# Designing a minibinder against a SnoaL-like protein

The target is a bacterial SnoaL-like domain-containing protein. Its site combines helices and loops near the N-terminus with a stretch of strand.

Target sequence: MSADKEQIAQAQASKDPVAIVGAFLANSGKDSVAYAASQLVAEDATYTSLNFENPELQQIEPWTGTRKGRQVFVDTFSNVGTYWDVNDFQVTDIFGSGEKVAVFGQFTYTSVALGHRFTSPFSVLAKVENGQIVYFQFMEDTYASAKSFRQSGQWTIKSTQDSTPFQVG

Starting binder, 68 residues: SSENERMMRLLARMLRRLGAAGSSDAALLYVMLFSIRQSTKSDGEKRERLQALYREIRRALREVRRRQ

Folding the sequences together gives this model.
Amino acid sequence: MSADKEQIAQAQASKDPVAIVGAFLANSGKDSVAYAASQLVAEDATYTSLNFENPELQQIEPWTGTRKGRQVFVDTFSNVGTYWDVNDFQVTDIFGSGEKVAVFGQFTYTSVALGHRFTSPFSVLAKVENGQIVYFQFMEDTYASAKSFRQSGQWTIKSTQDSTPFQVG
Amino acid sequence: SSENERMMRLLARMLRRLGAAGSSDAALLYVMLFSIRQSTKSDGEKRERLQALYREIRRALREVRRRQ
Repeated sequence: MSADKEQIAQAQASKDPVAIVGAFLANSGKDSVAYAASQLVAEDATYTSLNFENPELQQIEPWTGTRKGRQVFVDTFSNVGTYWDVNDFQVTDIFGSGEKVAVFGQFTYTSVALGHRFTSPFSVLAKVENGQIVYFQFMEDTYASAKSFRQSGQWTIKSTQDSTPFQVG
Repeated sequence: SSENERMMRLLARMLRRLGAAGSSDAALLYVMLFSIRQSTKSDGEKRERLQALYREIRRALREVRRRQ
């Protein structure tokens, strides 16, 4: 599934932030994302995946955190299939204000290693400057995604001072 | 299936026309097409989603023509 170069060129010519983010997402598959990023993502763009910094989550989901560079976009999107089968992925809303673009949707993934399935909402905040993405923040239900890689174990939870601890898992 | 692949190519062409005409719907509809393509749903389920998307694209194209 190679990139739709005509769509990408149209988005570039329009300079419309919504069209630019839409074109990137529409070409974010494993075989197209390198080309899409080369055209639509700034060389030093910032990508925030799921959190600003969380070392424990990074042990589980190594691509997460805040990183700089066009290659981060390529690596992040091209590696999804290593970890999950994408059963369903739906964008329900995309809109912009000035240079900022918001995307909302949901997805259902199944972990390749364990067969654990989950459904999560997701959201994106992106910023486009001079026809290129300079910031991209992707958020999801990180408990669900990380849990899809949990082979065994439970957490002991104590949510309030007065509560009796209980196991989750 | 080759039938779904042909439909996806048709929809991509229609969406390029819609985008060239300046429709605000084009970005979302393009991403919806990509989502169907990446899905592991059955060929029958994909076909139903593609048919629904085709209707949405046709509606958007008619709307653009009416404005112009």

The binder's second helix lies against target residues from V18 to G29 and along the V86 to I94 strand. Its first helix meets the target's D4, E6 and Q10. All structures and binding effects here come from computer models, not from measurements.

## Trial 1

Do Y30Q, F34V and T40S give the target a stronger partner than the starting binder? No, a far weaker one is predicted.

On the binder's second helix, Y30 rests against target Q7 and F34 covers target A26, S28 and G29. In the following loop, T40 hydrogen-bonds to target V86 and N87. The variant cannot be placed reliably on the target. Losing two aromatic rings is a plausible cause, though the swaps are not tested separately.

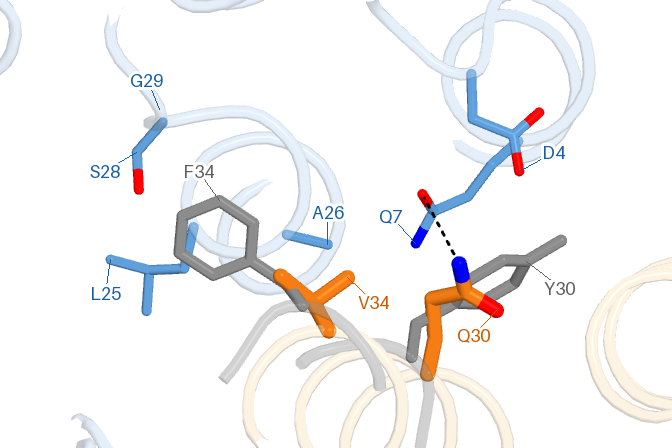
F34V and Y30Q, with old side chains in gray, new ones in orange, and target residues including Q7, A26, S28 and G29 in blue. These views use one predicted model apiece and draw its polar contacts as dashes; only those that persist from model to model count as bonds in the text.

## Trial 2

Does R47A improve binding? No, predicted binding is neither better nor worse.

Neither arginine nor alanine at this third-helix position keeps a contact with the target, which probably explains the tolerance. The swap is not kept.

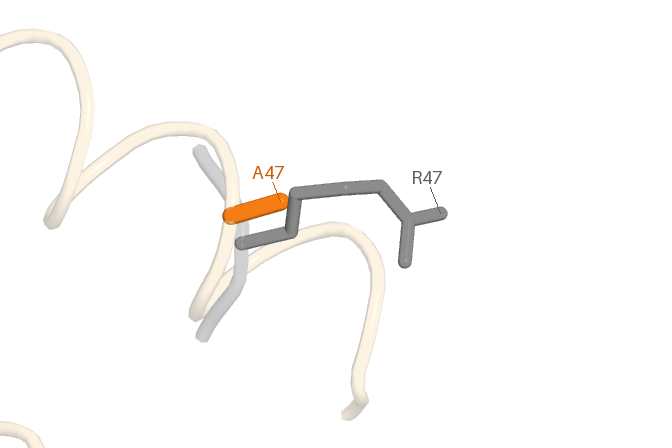
R47A, with no target residue close enough to be drawn.

## Trial 3

Is S35I expected to increase affinity? No, a decrease is expected.

Binder S35, on the second helix, hydrogen-bonds to the backbone of target F89. With isoleucine, the model finds no dependable binding arrangement. This branched side chain lacks the hydroxyl and may be too bulky so close to the strand.

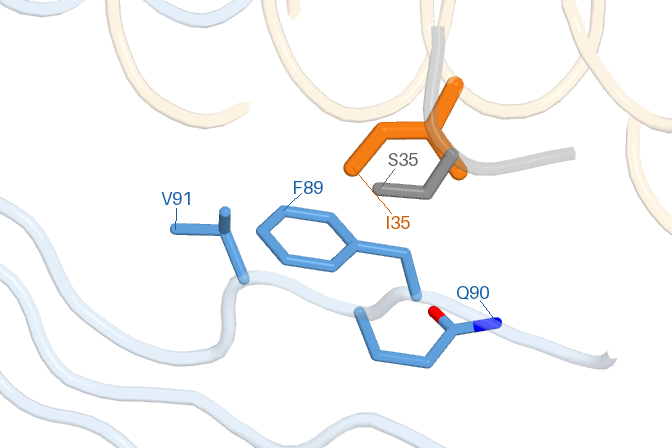
S35I beside target F89, Q90 and V91.

## Trial 4

Would V31M make the binder better? Probably not; it looks worse in the model.

Binder V31, midway along the second helix, nestles against target G22, L25 and V91. Methionine keeps these contacts and adds target A26, but its neighbors shift: binder A27 trades target V18 for I94, and binder F34 trades target S28 and G29 for F89. The longer side chain may overfill a space that suits valine.

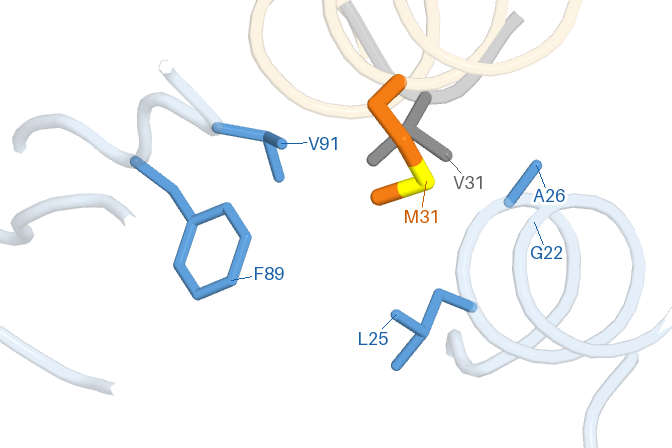
V31M among target G22, L25, A26, F89 and V91.

## Trial 5

How would you describe the impact of T40N on predicted binding? Negligible, most likely.

Asparagine preserves the loop's backbone hydrogen bond with target V86, but leans on target N87 where threonine hydrogen-bonds to it. Binder S39 loses its bond to the N87 backbone, while binder S35 gains packing against target F89. These changes may cancel, and the starting binder remains the best design so far.

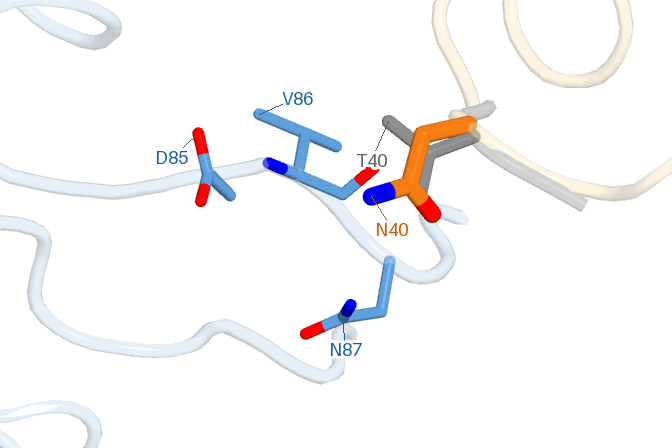
T40N beside target D85, V86 and N87.

## Trial 6

Do A12I and Y30F give the target a stronger partner? No, the prediction is a weaker one.

Position 12, on the binder's first helix, only grazes target D4 as either residue. Phenylalanine at 30 lies against target Q7 as tyrosine does. Both swaps make the surface less polar, but the contacts do not explain the decline.

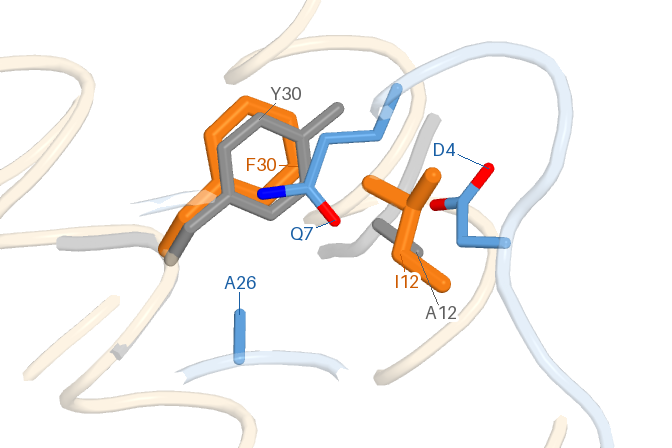
Y30F and A12I with target D4, Q7 and A26.

## Trial 7

Does the R16N variant represent an improvement in binding? Yes, a predicted improvement, and it becomes the best design so far.

Binder R16, on the first helix, forms salt bridges with target D4 and E6. Asparagine replaces them with hydrogen bonds, while keeping the packing against E6 and the backbone hydrogen bond to target Q10. Exposed salt bridges often contribute little, and a short amide may engage the same acids at a smaller cost in flexibility.

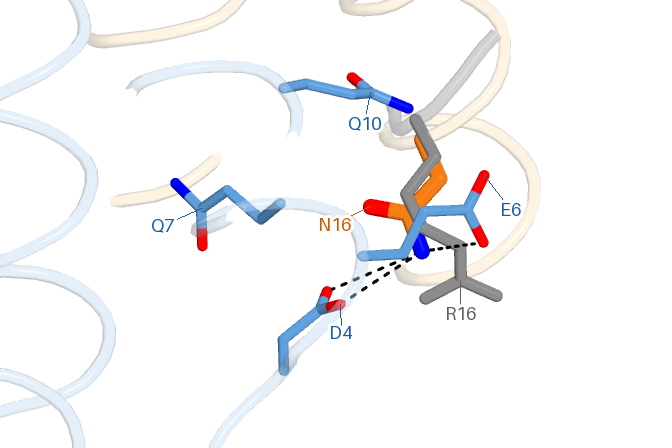
R16N near target D4, E6, Q7 and Q10.

## Trial 8

Are N16R and K41L expected to increase affinity? No, a large decrease is expected.

Arginine restores the salt bridges to target D4 and E6. In the binder's loop, K41 rests on target D88, whereas leucine only brushes N87 and D88. A hydrogen bond to the target N87 backbone also passes from binder S39 to T40. Undoing the previous gain probably explains part of the loss, and leucine may add to it in this setting.

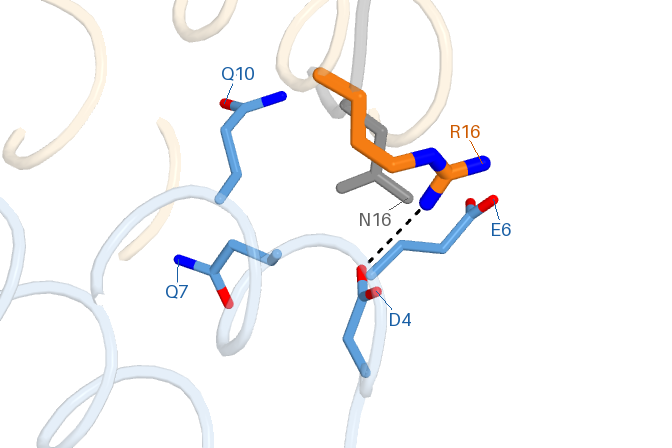
N16R near target D4, E6, Q7 and Q10.

## Trial 9

Would T40N make the binder better now that it carries N16? Probably not; the modelled result is far worse.

Like threonine, asparagine hydrogen-bonds to target V86 and N87, and it also packs against N87. Binder L28 gains contact with target D93, while binder S39 again loses its bond to N87. These contacts do not account for so large a drop. Compared with trial 5, the result suggests that a neutral swap need not stay neutral once the design changes.

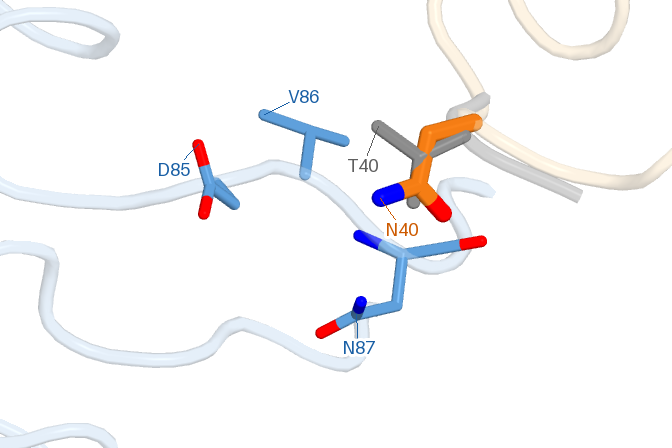
T40N with target D85, V86 and N87.

## Trial 10

What impact do M32Q, Q38E and K41L have on predicted binding? Positive, most likely, and all three join N16 in the best design so far.

On the second helix, M32 hardly reaches target V91, but glutamine hydrogen-bonds to its backbone. Position 38 stays at the fringe of target G29 and V86, and L41 takes over lysine's packing against target D88. Elsewhere, binder L28 meets target D93, binder R49 meets target Q90, and binder T40 replaces S39 in bonding to the target N87 backbone.

An amide suits a strand's exposed backbone, so Q32 is an appealing explanation, but no variant isolates it.

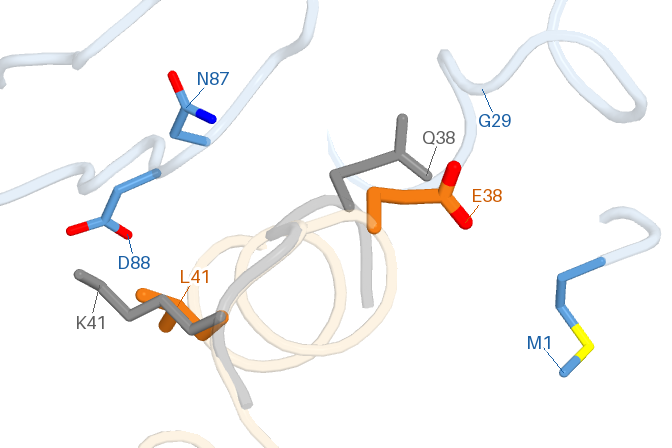
K41L and Q38E with target M1, G29, N87 and D88.

## Trial 11

Do Y30A, T40N and L41A make a stronger partner than the best design so far? No, a weaker one is predicted.

The alanines give up close packing against target Q7 and D88, and N40 loses threonine's hydrogen bonds to target V86 and N87. Binder N16 bonds to target D4 in place of E6, and binder R49 leaves target Q90. The interface loosens at all three swapped positions, so any of them could contribute.

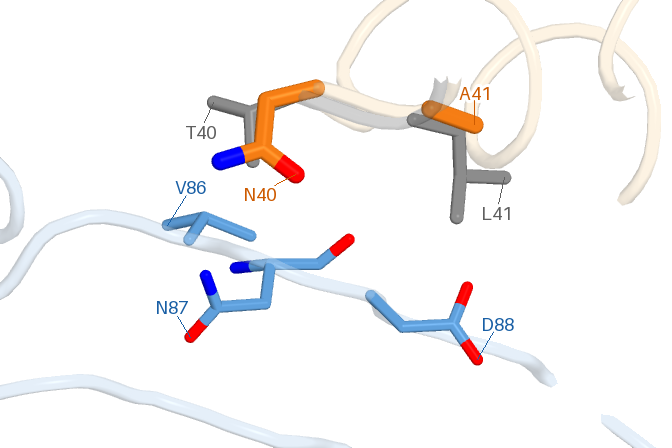
T40N and L41A beside target V86, N87 and D88.

## Trial 12

Does R37I represent an improvement? No, a large regression in computed binding.

Binder R37, late in the second helix, lies against target M1, and so does isoleucine. The contacts therefore leave the loss unexplained, although arginine's charge or reach may matter.

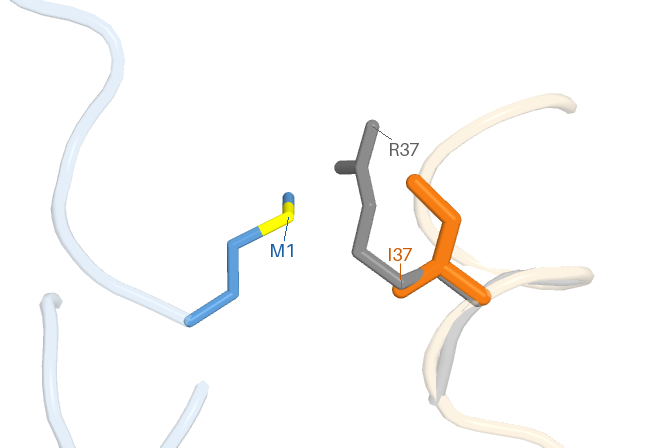
R37I beside target M1.

## Trial 13

Is R49H expected to raise affinity? No, it is expected to lower it.

From the third helix, binder R49 forms a salt bridge with target D88 and rests against Q90. Histidine, shorter and mostly uncharged, holds neither. Binder L28, S35 and L41 also lose their packing against target D93, F89 and D88, respectively, suggesting that arginine helps seat the binder along the strand.

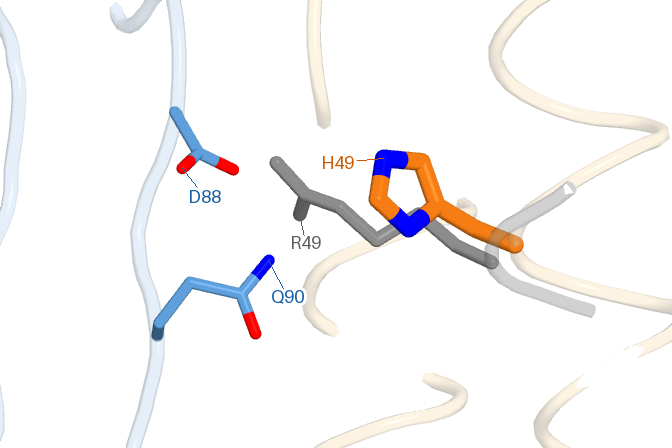
R49H with target D88 and Q90.

## Trial 14

Would Y30S, R37L and E38S make the binder better? Probably not; predicted binding looks worse.

Serine at 30 exchanges ring packing for a hydrogen bond to target Q7. Leucine at 37 still meets target M1, and position 38 remains peripheral. Binder L41 and R49 lose their packing against target D88 and Q90, respectively. Removing R37 is a reasonable suspect after trial 12, but the other swaps may share the blame.

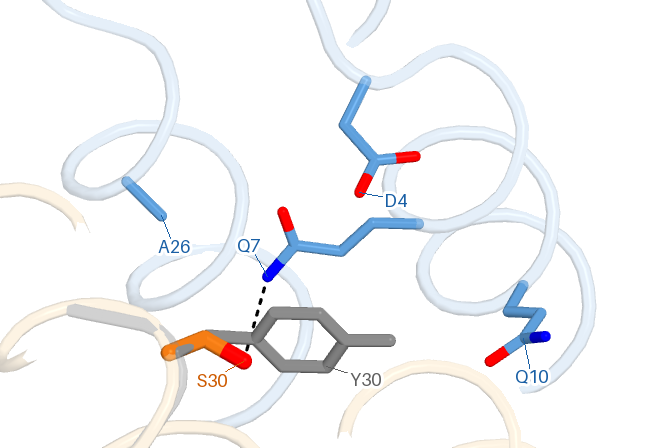
Y30S near target D4, Q7, Q10 and A26.

## Trial 15

How would you describe the impact of R37Y and E38D? Negative, most likely, according to the model.

Tyrosine keeps the contact with target M1 and adds a hydrogen bond to its backbone. Aspartate only skims target V86, and binder F34 loses contact with target S28. The added bond may not make up for losing arginine, though the aspartate's effect cannot be separated out.

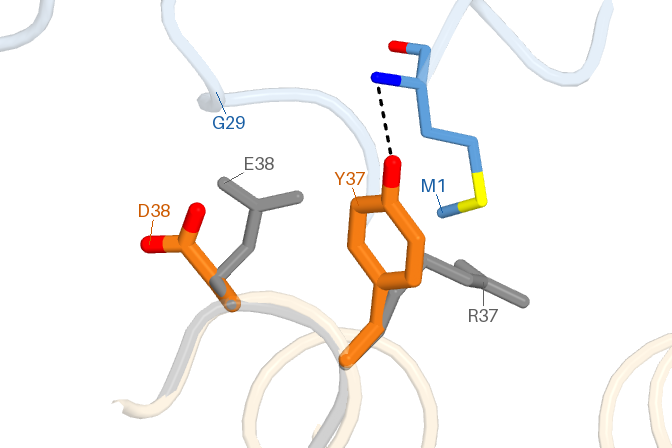
R37Y and E38D with target M1 and G29.

## Trial 16

Do Y30E and F34Y give the target a stronger partner? No, a much weaker one is predicted.

Glutamate at 30 both touches and hydrogen-bonds to target Q7. Tyrosine at 34 stays on target A26 and bonds to the G29 backbone, but loses phenylalanine's packing against S28 and G29. This surface may favor close aromatic packing over extra polar groups, which must shed water to bind.

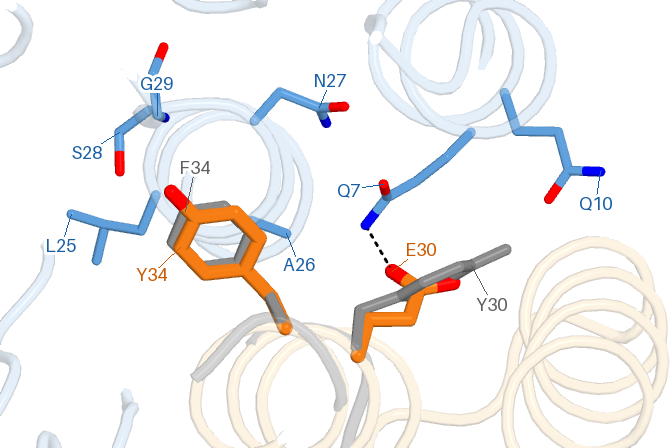
F34Y and Y30E with target residues including Q7, A26, S28 and G29.

## Trial 17

Does the variant with A27P and S35G improve binding? Yes, an improvement is predicted, and both swaps are kept.

Early in the second helix, binder A27 contacts target V18, while proline reaches V18, A19 and I94. Proline is often tolerated near the start of a helix, and its ring suits this nonpolar patch. Glycine gives up serine's hydrogen bond and packing with target F89, but binder F34 now reaches that residue. Together with trial 3, this suggests that small size matters more than the hydroxyl at 35, although neither swap is tested alone.

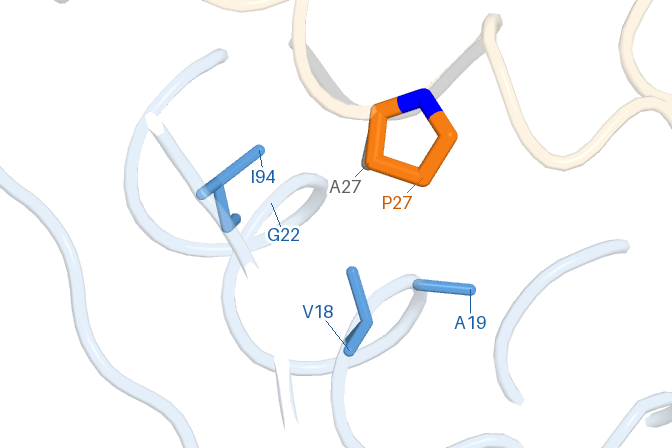
A27P among target V18, A19, G22 and I94.

## What the target wants from a binder

The best design overall comes from trial 17 and carries R16N, A27P, M32Q, S35G, Q38E and K41L. It is predicted to bind far better than the starting binder, with a confidently modelled interface.

Final sequence: SSENERMMRLLARMLNRLGAAGSSDAPLLYVQLFGIRESTLSDGEKRERLQALYREIRRALREVRRRQ

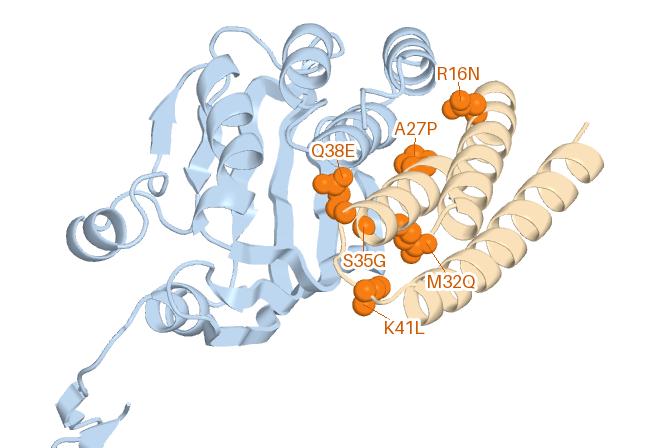
The final complex, with the target in pale blue, the binder in pale orange and side chains that differ from the start as orange spheres.

The predictions favor a closely fitted nonpolar face on the binder's second helix: P27 against target V18, A19 and I94; L28 against target V91 and I94; and a compact V31 against target G22 and L25. Aromatic Y30 and F34 flank this face. Every variant replacing either fares worse, though always with other swaps present.

Along the target's strand, they favor backbone hydrogen bonds from binder Q32 and T40, and a salt bridge from binder R49 to target D88. Near the target's N-terminus, they prefer a short amide at binder position 16 and arginine at 37. Of the retained swaps, only R16N is shown to help by itself.

The predictions argue against extra bulk at binder positions 31 and 35, asparagine at 40, and replacing R37 or R49. They also caution against judging a swap by a new hydrogen bond alone, since several variants gain one and still fare worse.